Nanobody edits against a Toprim domain-containing protein

The target is a Toprim domain-containing protein from a Thermoproteota archaeon: MTQIKDHPRHRNRISFLTKEKLEEIMDWAKALSELAAEESCTIIVEGQRDMSSLRSLGVKGNYEFVREIIQSLKEGLQDEFNGHTYVILTDFDREGKLLHLNLKTMLSSLGAKIIEWPRTRYLKLGLPPKIEEAYNFVSKRRNK

The starting nanobody, numbered sequentially along the chain, is: EVQLVESGGGLVQAGGSLRLSCVASGITSGLFNMAWYRQPPGNERDWVATIREVSTRYADSVKGRFTVSRDNAKNTLYLQMNSLEPEDTATYYCWDKFRGIWGQGTLVTVSS

Predicted structure:
Amino acid sequence: MTQIKDHPRHRNRISFLTKEKLEEIMDWAKALSELAAEESCTIIVEGQRDMSSLRSLGVKGNYEFVREIIQSLKEGLQDEFNGHTYVILTDFDREGKLLHLNLKTMLSSLGAKIIEWPRTRYLKLGLPPKIEEAYNFVSKRRNK
Amino acid sequence: EVQLVESGGGLVQAGGSLRLSCVASGITSGLFNMAWYRQPPGNERDWVATIREVSTRYADSVKGRFTVSRDNAKNTLYLQMNSLEPEDTATYYCWDKFRGIWGQGTLVTVSS
Repeated sequence: MTQIKDHPRHRNRISFLTKEKLEEIMDWAKALSELAAEESCTIIVEGQRDMSSLRSLGVKGNYEFVREIIQSLKEGLQDEFNGHTYVILTDFDREGKLLHLNLKTMLSSLGAKIIEWPRTRYLKLGLPPKIEEAYNFVSKRRNK
Repeated sequence: EVQLVESGGGLVQAGGSLRLSCVASGITSGLFNMAWYRQPPGNERDWVATIREVSTRYADSVKGRFTVSRDNAKNTLYLQMNSLEPEDTATYYCWDKFRGIWGQGTLVTVSS
């Protein structure tokens, strides 16, 4: 047993989100949804589970997957990126942070605009580092 | 082993419509990250549209007039072109971004 104690109130309990924190999360989701509703703006996520989690949290809009963007960046004739806006929501582990940096660098060099506030605010909201877990985290902690 | 073959090009009057097809052979898993490009006479290839697993995107010059779609049961990519203009005259190519292959092209000529 690693860090789990026998006492029932330690670490195995889920604390409900305050009404204020939930509102902050929902406001973030709404603002991001409005941004990503523009046809010229796309949210990049690592895969289907991340997209499903964010959509369930209320983040609507245009999505694309990292794998498909990287495939497109490997080939010539890549003028679809110029003038397009991206929000990069890869995970906050080591690999996801490297993906974010690499995508930001490559897309910016091709004339894309990267909007950072959705990513920089995500962890400040107390959401889990893995994007695919965001909805389940909130749903388990919602006080009704 | 994988080949892409475009068809459906031809001569059409301005304001008309055409539907291009791109049939893939030698695949078993379908078409996922695909694009249409076009090459006007004497010019470089220009991006037209991309279709990905959960998104479609279009060049500004064709938005609202062209629609990309696919039918993975037939391994076929489509480009529906409406309200055609003489500046749409080009050889149209499909491009498989995952496999890195181009089709041979189909000529579209739009007369005024």

All structures and binding effects here are computed rather than measured, and they could be wrong.

1. F32Y likely makes the binder neither tighter nor looser than the starting sequence. Phe32, in CDR1, only grazes the target's Glu68, and tyrosine does the same. The added hydroxyl finds no partner on the target, and the parent sequence keeps phenylalanine.

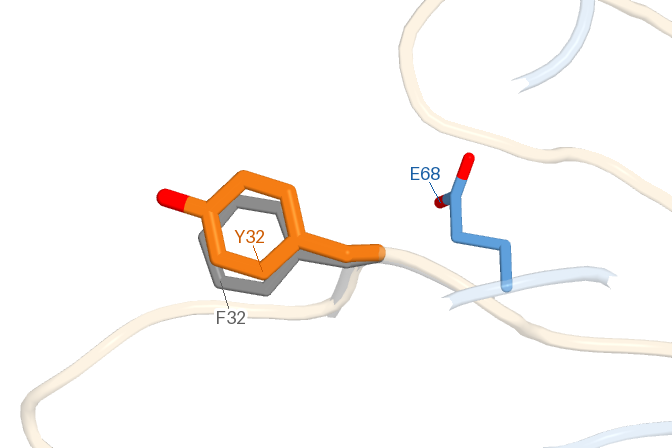
F32Y beside target Glu68, with the old side chain gray, the new one orange and target residues blue. Only one of the repeated predictions is pictured each time, with dashes for its possible hydrogen bonds; the description keeps to bonds found in a majority of the models.

2. Carrying V54L, the binder is predicted to bind worse than the parent sequence. Val54, in CDR2, rests against a hydrophobic patch formed by the target's Met51, Tyr63 and Phe65. Leucine touches the same three residues, so the contacts alone don't explain the loss; the shorter, beta-branched valine may simply fit better.

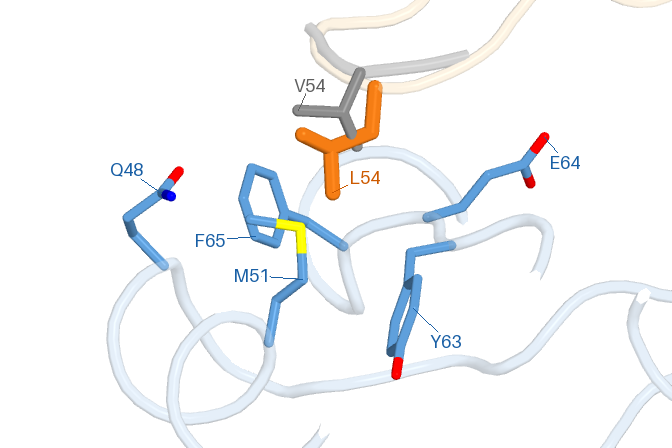
V54L among target Met51, Tyr63 and Phe65.

3. The double mutant E53H/W95N is classed as strongly affinity-reducing in the prediction. Glu53, in CDR2, lies against the target's Phe65, forms a salt bridge with Arg67 and hydrogen-bonds through its backbone to Glu68, despite their like charges. Trp95, in CDR3, covers the target's Glu75. The mutant has no reliable bound structure, and either the lost charge or the lost indole surface could be responsible.

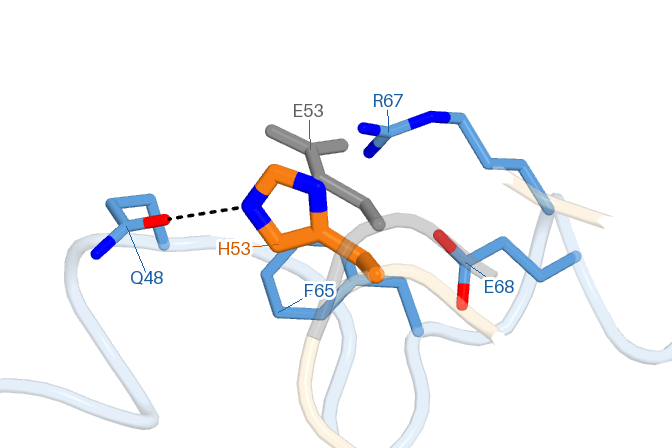
E53H near target Phe65, Arg67 and Glu68.

4. For R57S, the computed effect on binding is very unfavorable. Arg57, in CDR2, makes salt bridges with the target's Glu64 and Glu80, and hydrogen bonds with the Glu80 backbone, His84 and Tyr86. Serine has neither the reach nor the charge to tie these together, which probably explains why the model cannot place the mutant with confidence.

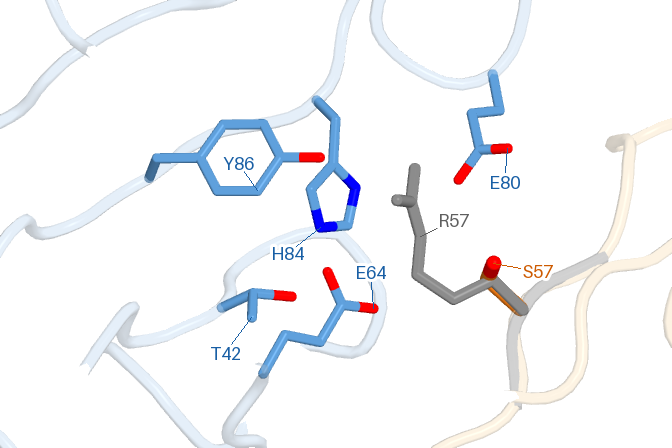
R57S laid onto the parent's pose, with target Glu64, Glu80, His84 and Tyr86.

5. T50I likely makes a much looser binder than the parent sequence. Thr50, in CDR2, hydrogen-bonds to the target's Glu80. Isoleucine keeps the beta branch but trades the hydroxyl for hydrocarbon, an awkward neighbor for a carboxylate. No dependable complex emerges, suggesting that this small polar contact matters.

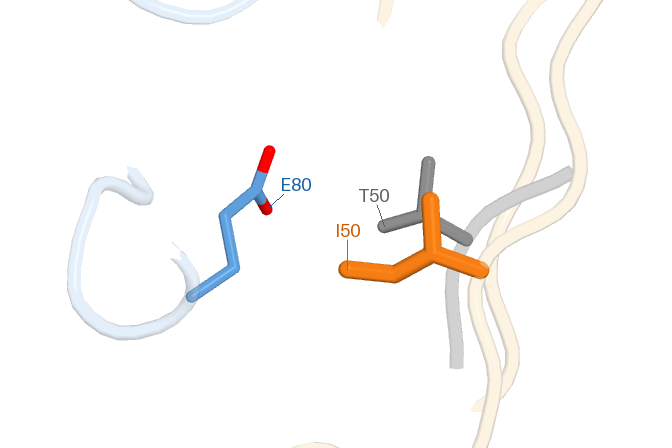
T50I beside target Glu80.

6. With K97A and F98Y, both in CDR3, the binder is predicted to bind better than the parent sequence. Lys97 hydrogen-bonds to the target's Ser72 and pairs with Glu80; alanine gives up both and touches Gln71 instead. Tyr98 leans on the target's Gln71 just as phenylalanine does. Elsewhere, the binder's Trp95 gains contact with target Ser72, while its Arg57 loses the salt bridge to Glu64. Removing the long lysine may let the loop settle closer to the helix, but neither edit is tested alone. Both are carried forward in the new parent sequence.

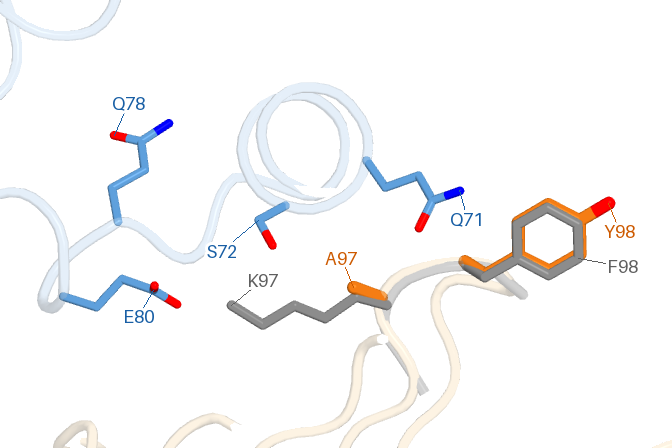
K97A and F98Y with target Gln71, Ser72 and Glu80.

7. The R57L mutant comes out as strongly affinity-reducing in the model. In the new parent, Arg57 still holds the target's Glu80, His84 and Tyr86 through a salt bridge and hydrogen bonds. Leucine offers bulk without polar groups and yields no credible binding mode. Together with the serine result, this points to a need for the guanidinium group.

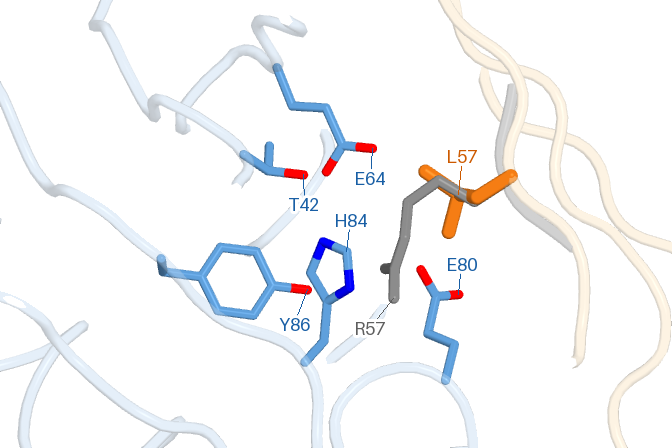
R57L laid onto the parent's pose, with target Glu64, Glu80, His84 and Tyr86.

8. The predicted verdict on S55Y is very unfavorable. Ser55, in CDR2, sits against Glu64 on a target strand and hydrogen-bonds to it. Tyrosine also has a hydroxyl, but carries it at the far end of a large ring. The mutant's placement is uncertain, plausibly because there is too little room.

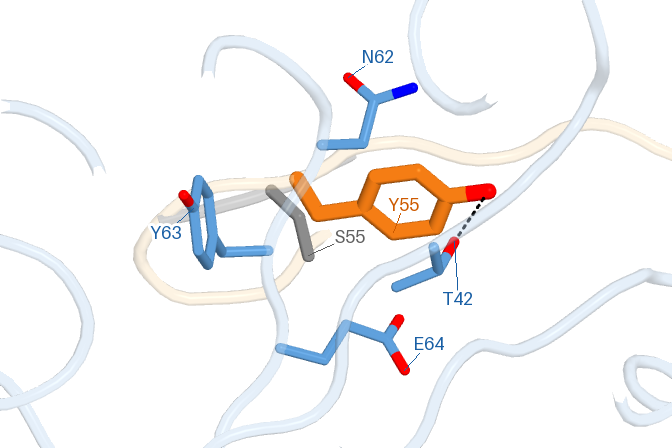
S55Y near target Asn62, Tyr63 and Glu64.

9. S55K likely loosens binding greatly relative to the parent sequence. Lysine could in principle replace the serine's hydrogen bond to target Glu64 with a salt bridge, yet no convincing complex forms. With two long side chains faring poorly here, small size seems to count for more than complementary charge.

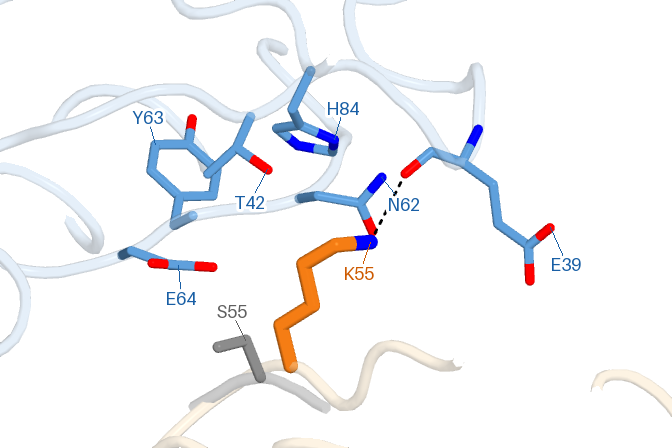
S55K near target Thr42, Asn62 and Glu64.

10. Carrying N33D, the binder is expected to bind far worse than the parent sequence. Asn33, in CDR1, lies on the target's Glu68 and hydrogen-bonds to its backbone, as well as to Gln71 and Ser72. Aspartate has nearly the same shape, but it removes the amide donor and brings a negative charge next to a glutamate. Either could account for the lack of a trustworthy pose.

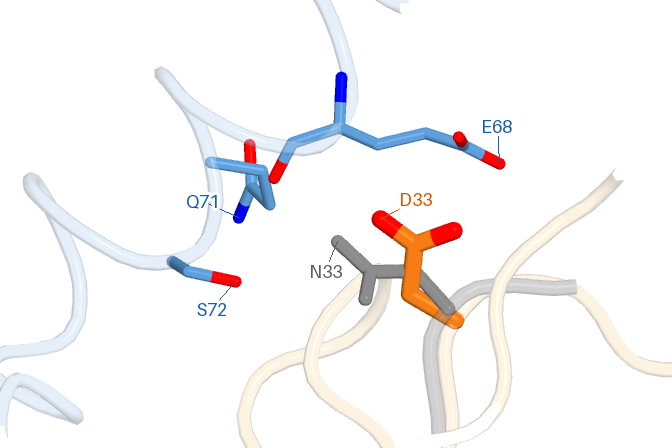
N33D with target Glu68, Gln71 and Ser72.

11. The T50V/R57Y mutant is predicted to be strongly affinity-reducing. Val50 touches the target's Leu77 and Glu80 but lacks threonine's hydrogen bond to Glu80. Tyr57 hydrogen-bonds to target Glu64 and Tyr86 and lies against Glu80 and His84, without arginine's salt bridge. The binder's Asn33 and Glu53 also lose hydrogen bonds to the helix bearing Glu68. The two edits cannot be separated, though both take polar partners away from Glu80.

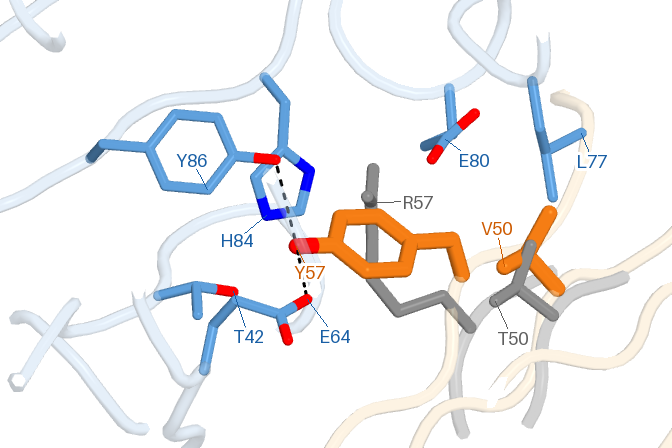
T50V and R57Y with target Glu64, Leu77, Glu80, His84 and Tyr86.

12. For R52V, the computed call on binding is very unfavorable. Arg52, in CDR2, bridges the target's Glu64 and Glu80, lies against Glu68 and hydrogen-bonds to Ser72. A short hydrophobic side chain can make none of those polar bonds and would presumably leave the acidic groups unsatisfied. The model finds no settled position for the mutant.

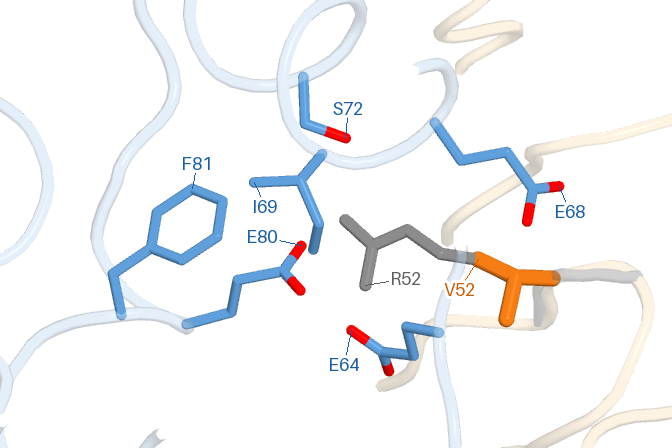
R52V laid onto the parent's pose, with target Glu64, Glu68, Ser72 and Glu80.

13. T50Y likely makes the binder much looser than the parent sequence. The ring contacts the target's Glu80 without restoring threonine's hydrogen bond, and the nanobody shifts, breaking the bond from its Asn33 to target Gln71. Isoleucine, valine and tyrosine all lack a hydroxyl close to the backbone, which appears to be what this position needs.

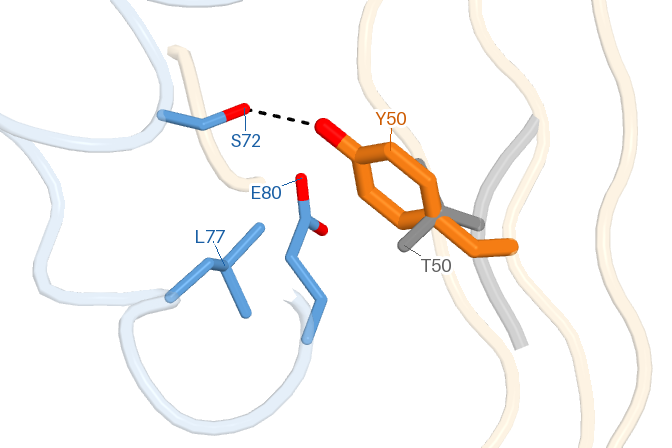
T50Y with target Ser72, Leu77 and Glu80.

14. With A97P and Y98A, the binder is predicted to bind far worse than the parent sequence. Both CDR3 positions move from the target's Gln71 to Glu68 as the nanobody repositions. The binder's Asn33 trades its three hydrogen bonds for one to the target's Glu68 side chain, while its Glu53 and Ser55 pick up target Arg55 and Asn62, respectively. Proline may constrain the loop and alanine removes an aromatic surface, but their shares of the loss are unknown.

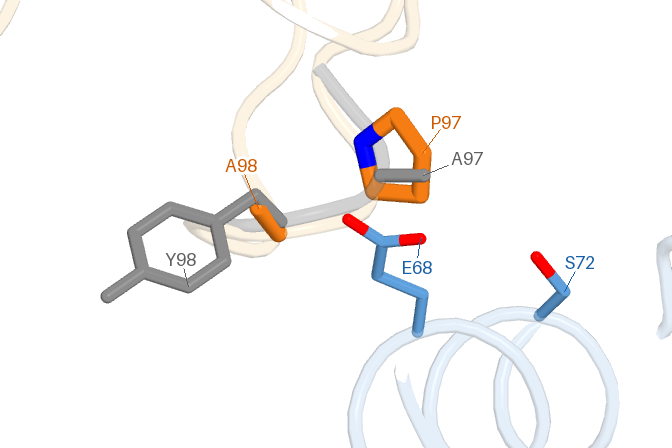
A97P and Y98A near target Glu68 and Ser72, with the old binder laid onto the new pose.

15. The N33H mutant is classed as affinity-reducing in the model. Histidine keeps asparagine's contact with target Glu68 and its hydrogen bond to Ser72, but loses the bonds to Gln71 and the Glu68 backbone. The binder's Glu53 and Arg57 regain their salt bridges to target Arg67 and Glu64, apparently without making up the difference. The setback is milder than with aspartate, perhaps because histidine can still donate a hydrogen bond and brings no negative charge.

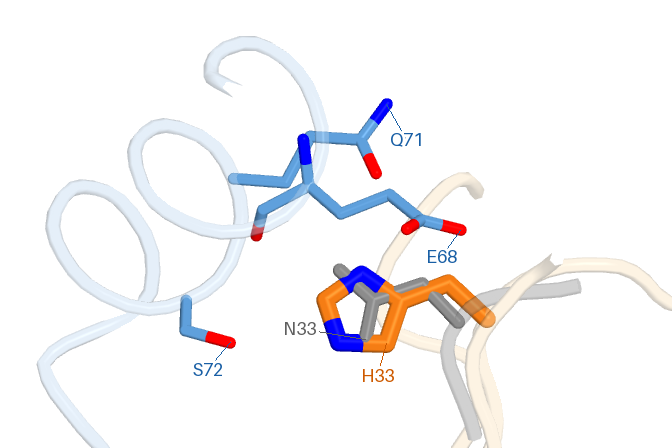
N33H with target Glu68, Gln71 and Ser72.

16. For E53G together with Y98S, the predicted effect on binding is very unfavorable. In the parent, Glu53 lies on the target's Phe65 and bonds through its backbone to Glu68, while Tyr98 rests on Gln71. Both edits strip away contact surface, and glycine may also make CDR2 more flexible. With no reliable complex and two edits at once, neither can be singled out.

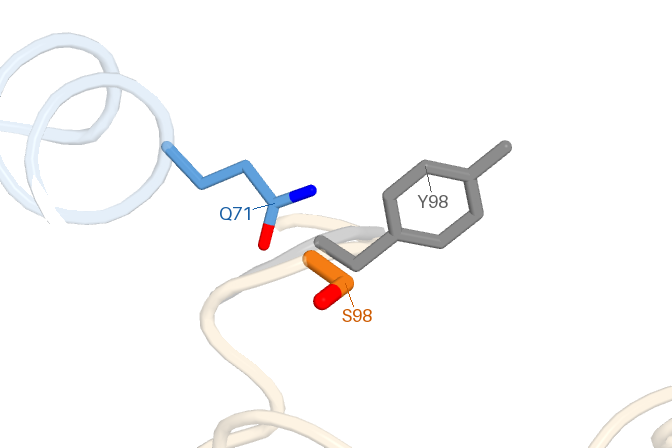
Y98S laid onto the parent's pose, beside target Gln71.

17. R52Q likely makes the binder tighter than the parent sequence. Glutamine gives up arginine's salt bridges to target Glu64 and Glu80 and its bond to Ser72, instead hydrogen-bonding to Thr42 and Glu64 and resting on Asn62. The nanobody shifts, and its Asn33 loses its earlier hydrogen bonds, but its Phe32 now nestles against the target's Met51, Phe65 and Glu68. The gain may come from this rearrangement as much as from glutamine's own contacts. Set beside valine, the result suggests that position 52 needs hydrogen-bonding ability but not a charge. The edit is kept.

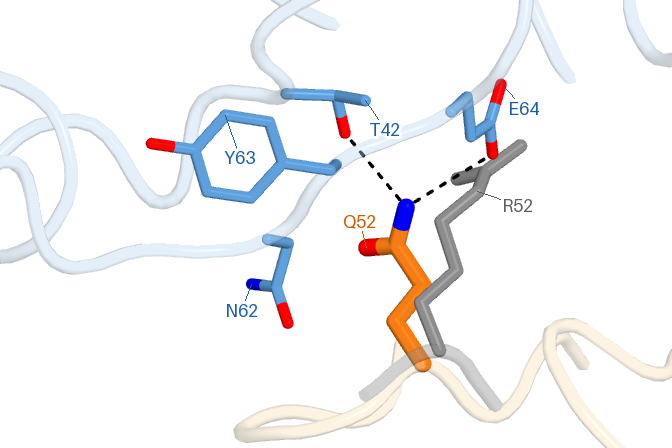
R52Q with target Thr42, Asn62, Tyr63 and Glu64, the old binder laid onto the new pose.

The best design combines R52Q, K97A and F98Y. It has a confidently modelled interface and is predicted to bind far better than the starting nanobody: EVQLVESGGGLVQAGGSLRLSCVASGITSGLFNMAWYRQPPGNERDWVATIQEVSTRYADSVKGRFTVSRDNAKNTLYLQMNSLEPEDTATYYCWDAYRGIWGQGTLVTVSS

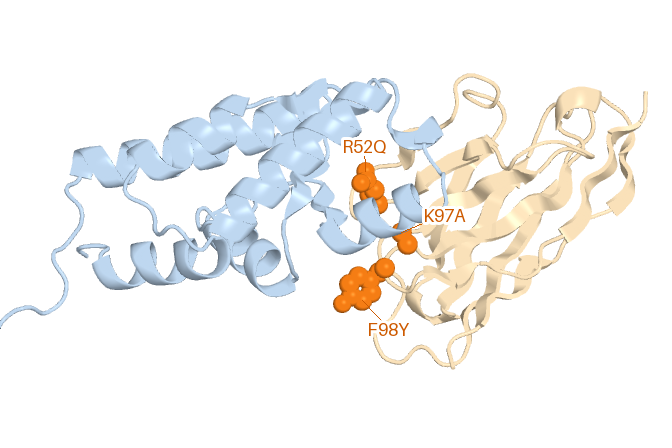
The final complex, with the target pale blue, the binder pale orange and the side chains that differ from the start as orange spheres.

Against this largely acidic surface, the predictions favor well-placed hydrogen bonds around one charged anchor. That anchor is the binder's Arg57, which in the final model engages target Glu64, Glu80 and His84, with the binder's Thr50 and Tyr37 adding hydrogen bonds to Glu80. Along the target's strands, the models prefer a neutral amide at binder position 52 and a small polar residue at 55, where serine now bonds to Asn62. Valine is preferred to leucine at binder position 54, and asparagine does best of the residues tried at 33, ending up bonded to target Glu68 and the Tyr63 backbone. The binder's Glu53 pairs with target Arg55, though it is never edited alone.

Aromatic side chains supply much of the modelled packing: the binder's Phe32 against Met51 and Phe65, Tyr98 against Phe65, Arg67 and Glu68, and Trp95 against Gln71, Glu75 and Leu77. Alanine at binder position 97 is favored together with tyrosine at 98. The predictions argue against replacing the binder's Arg57 or Thr50, or putting a long side chain at 55, an acid at 33 or a short hydrophobe at 52. Nor do they reward salt bridges for their own sake, since both improvements remove a positive charge from the binder.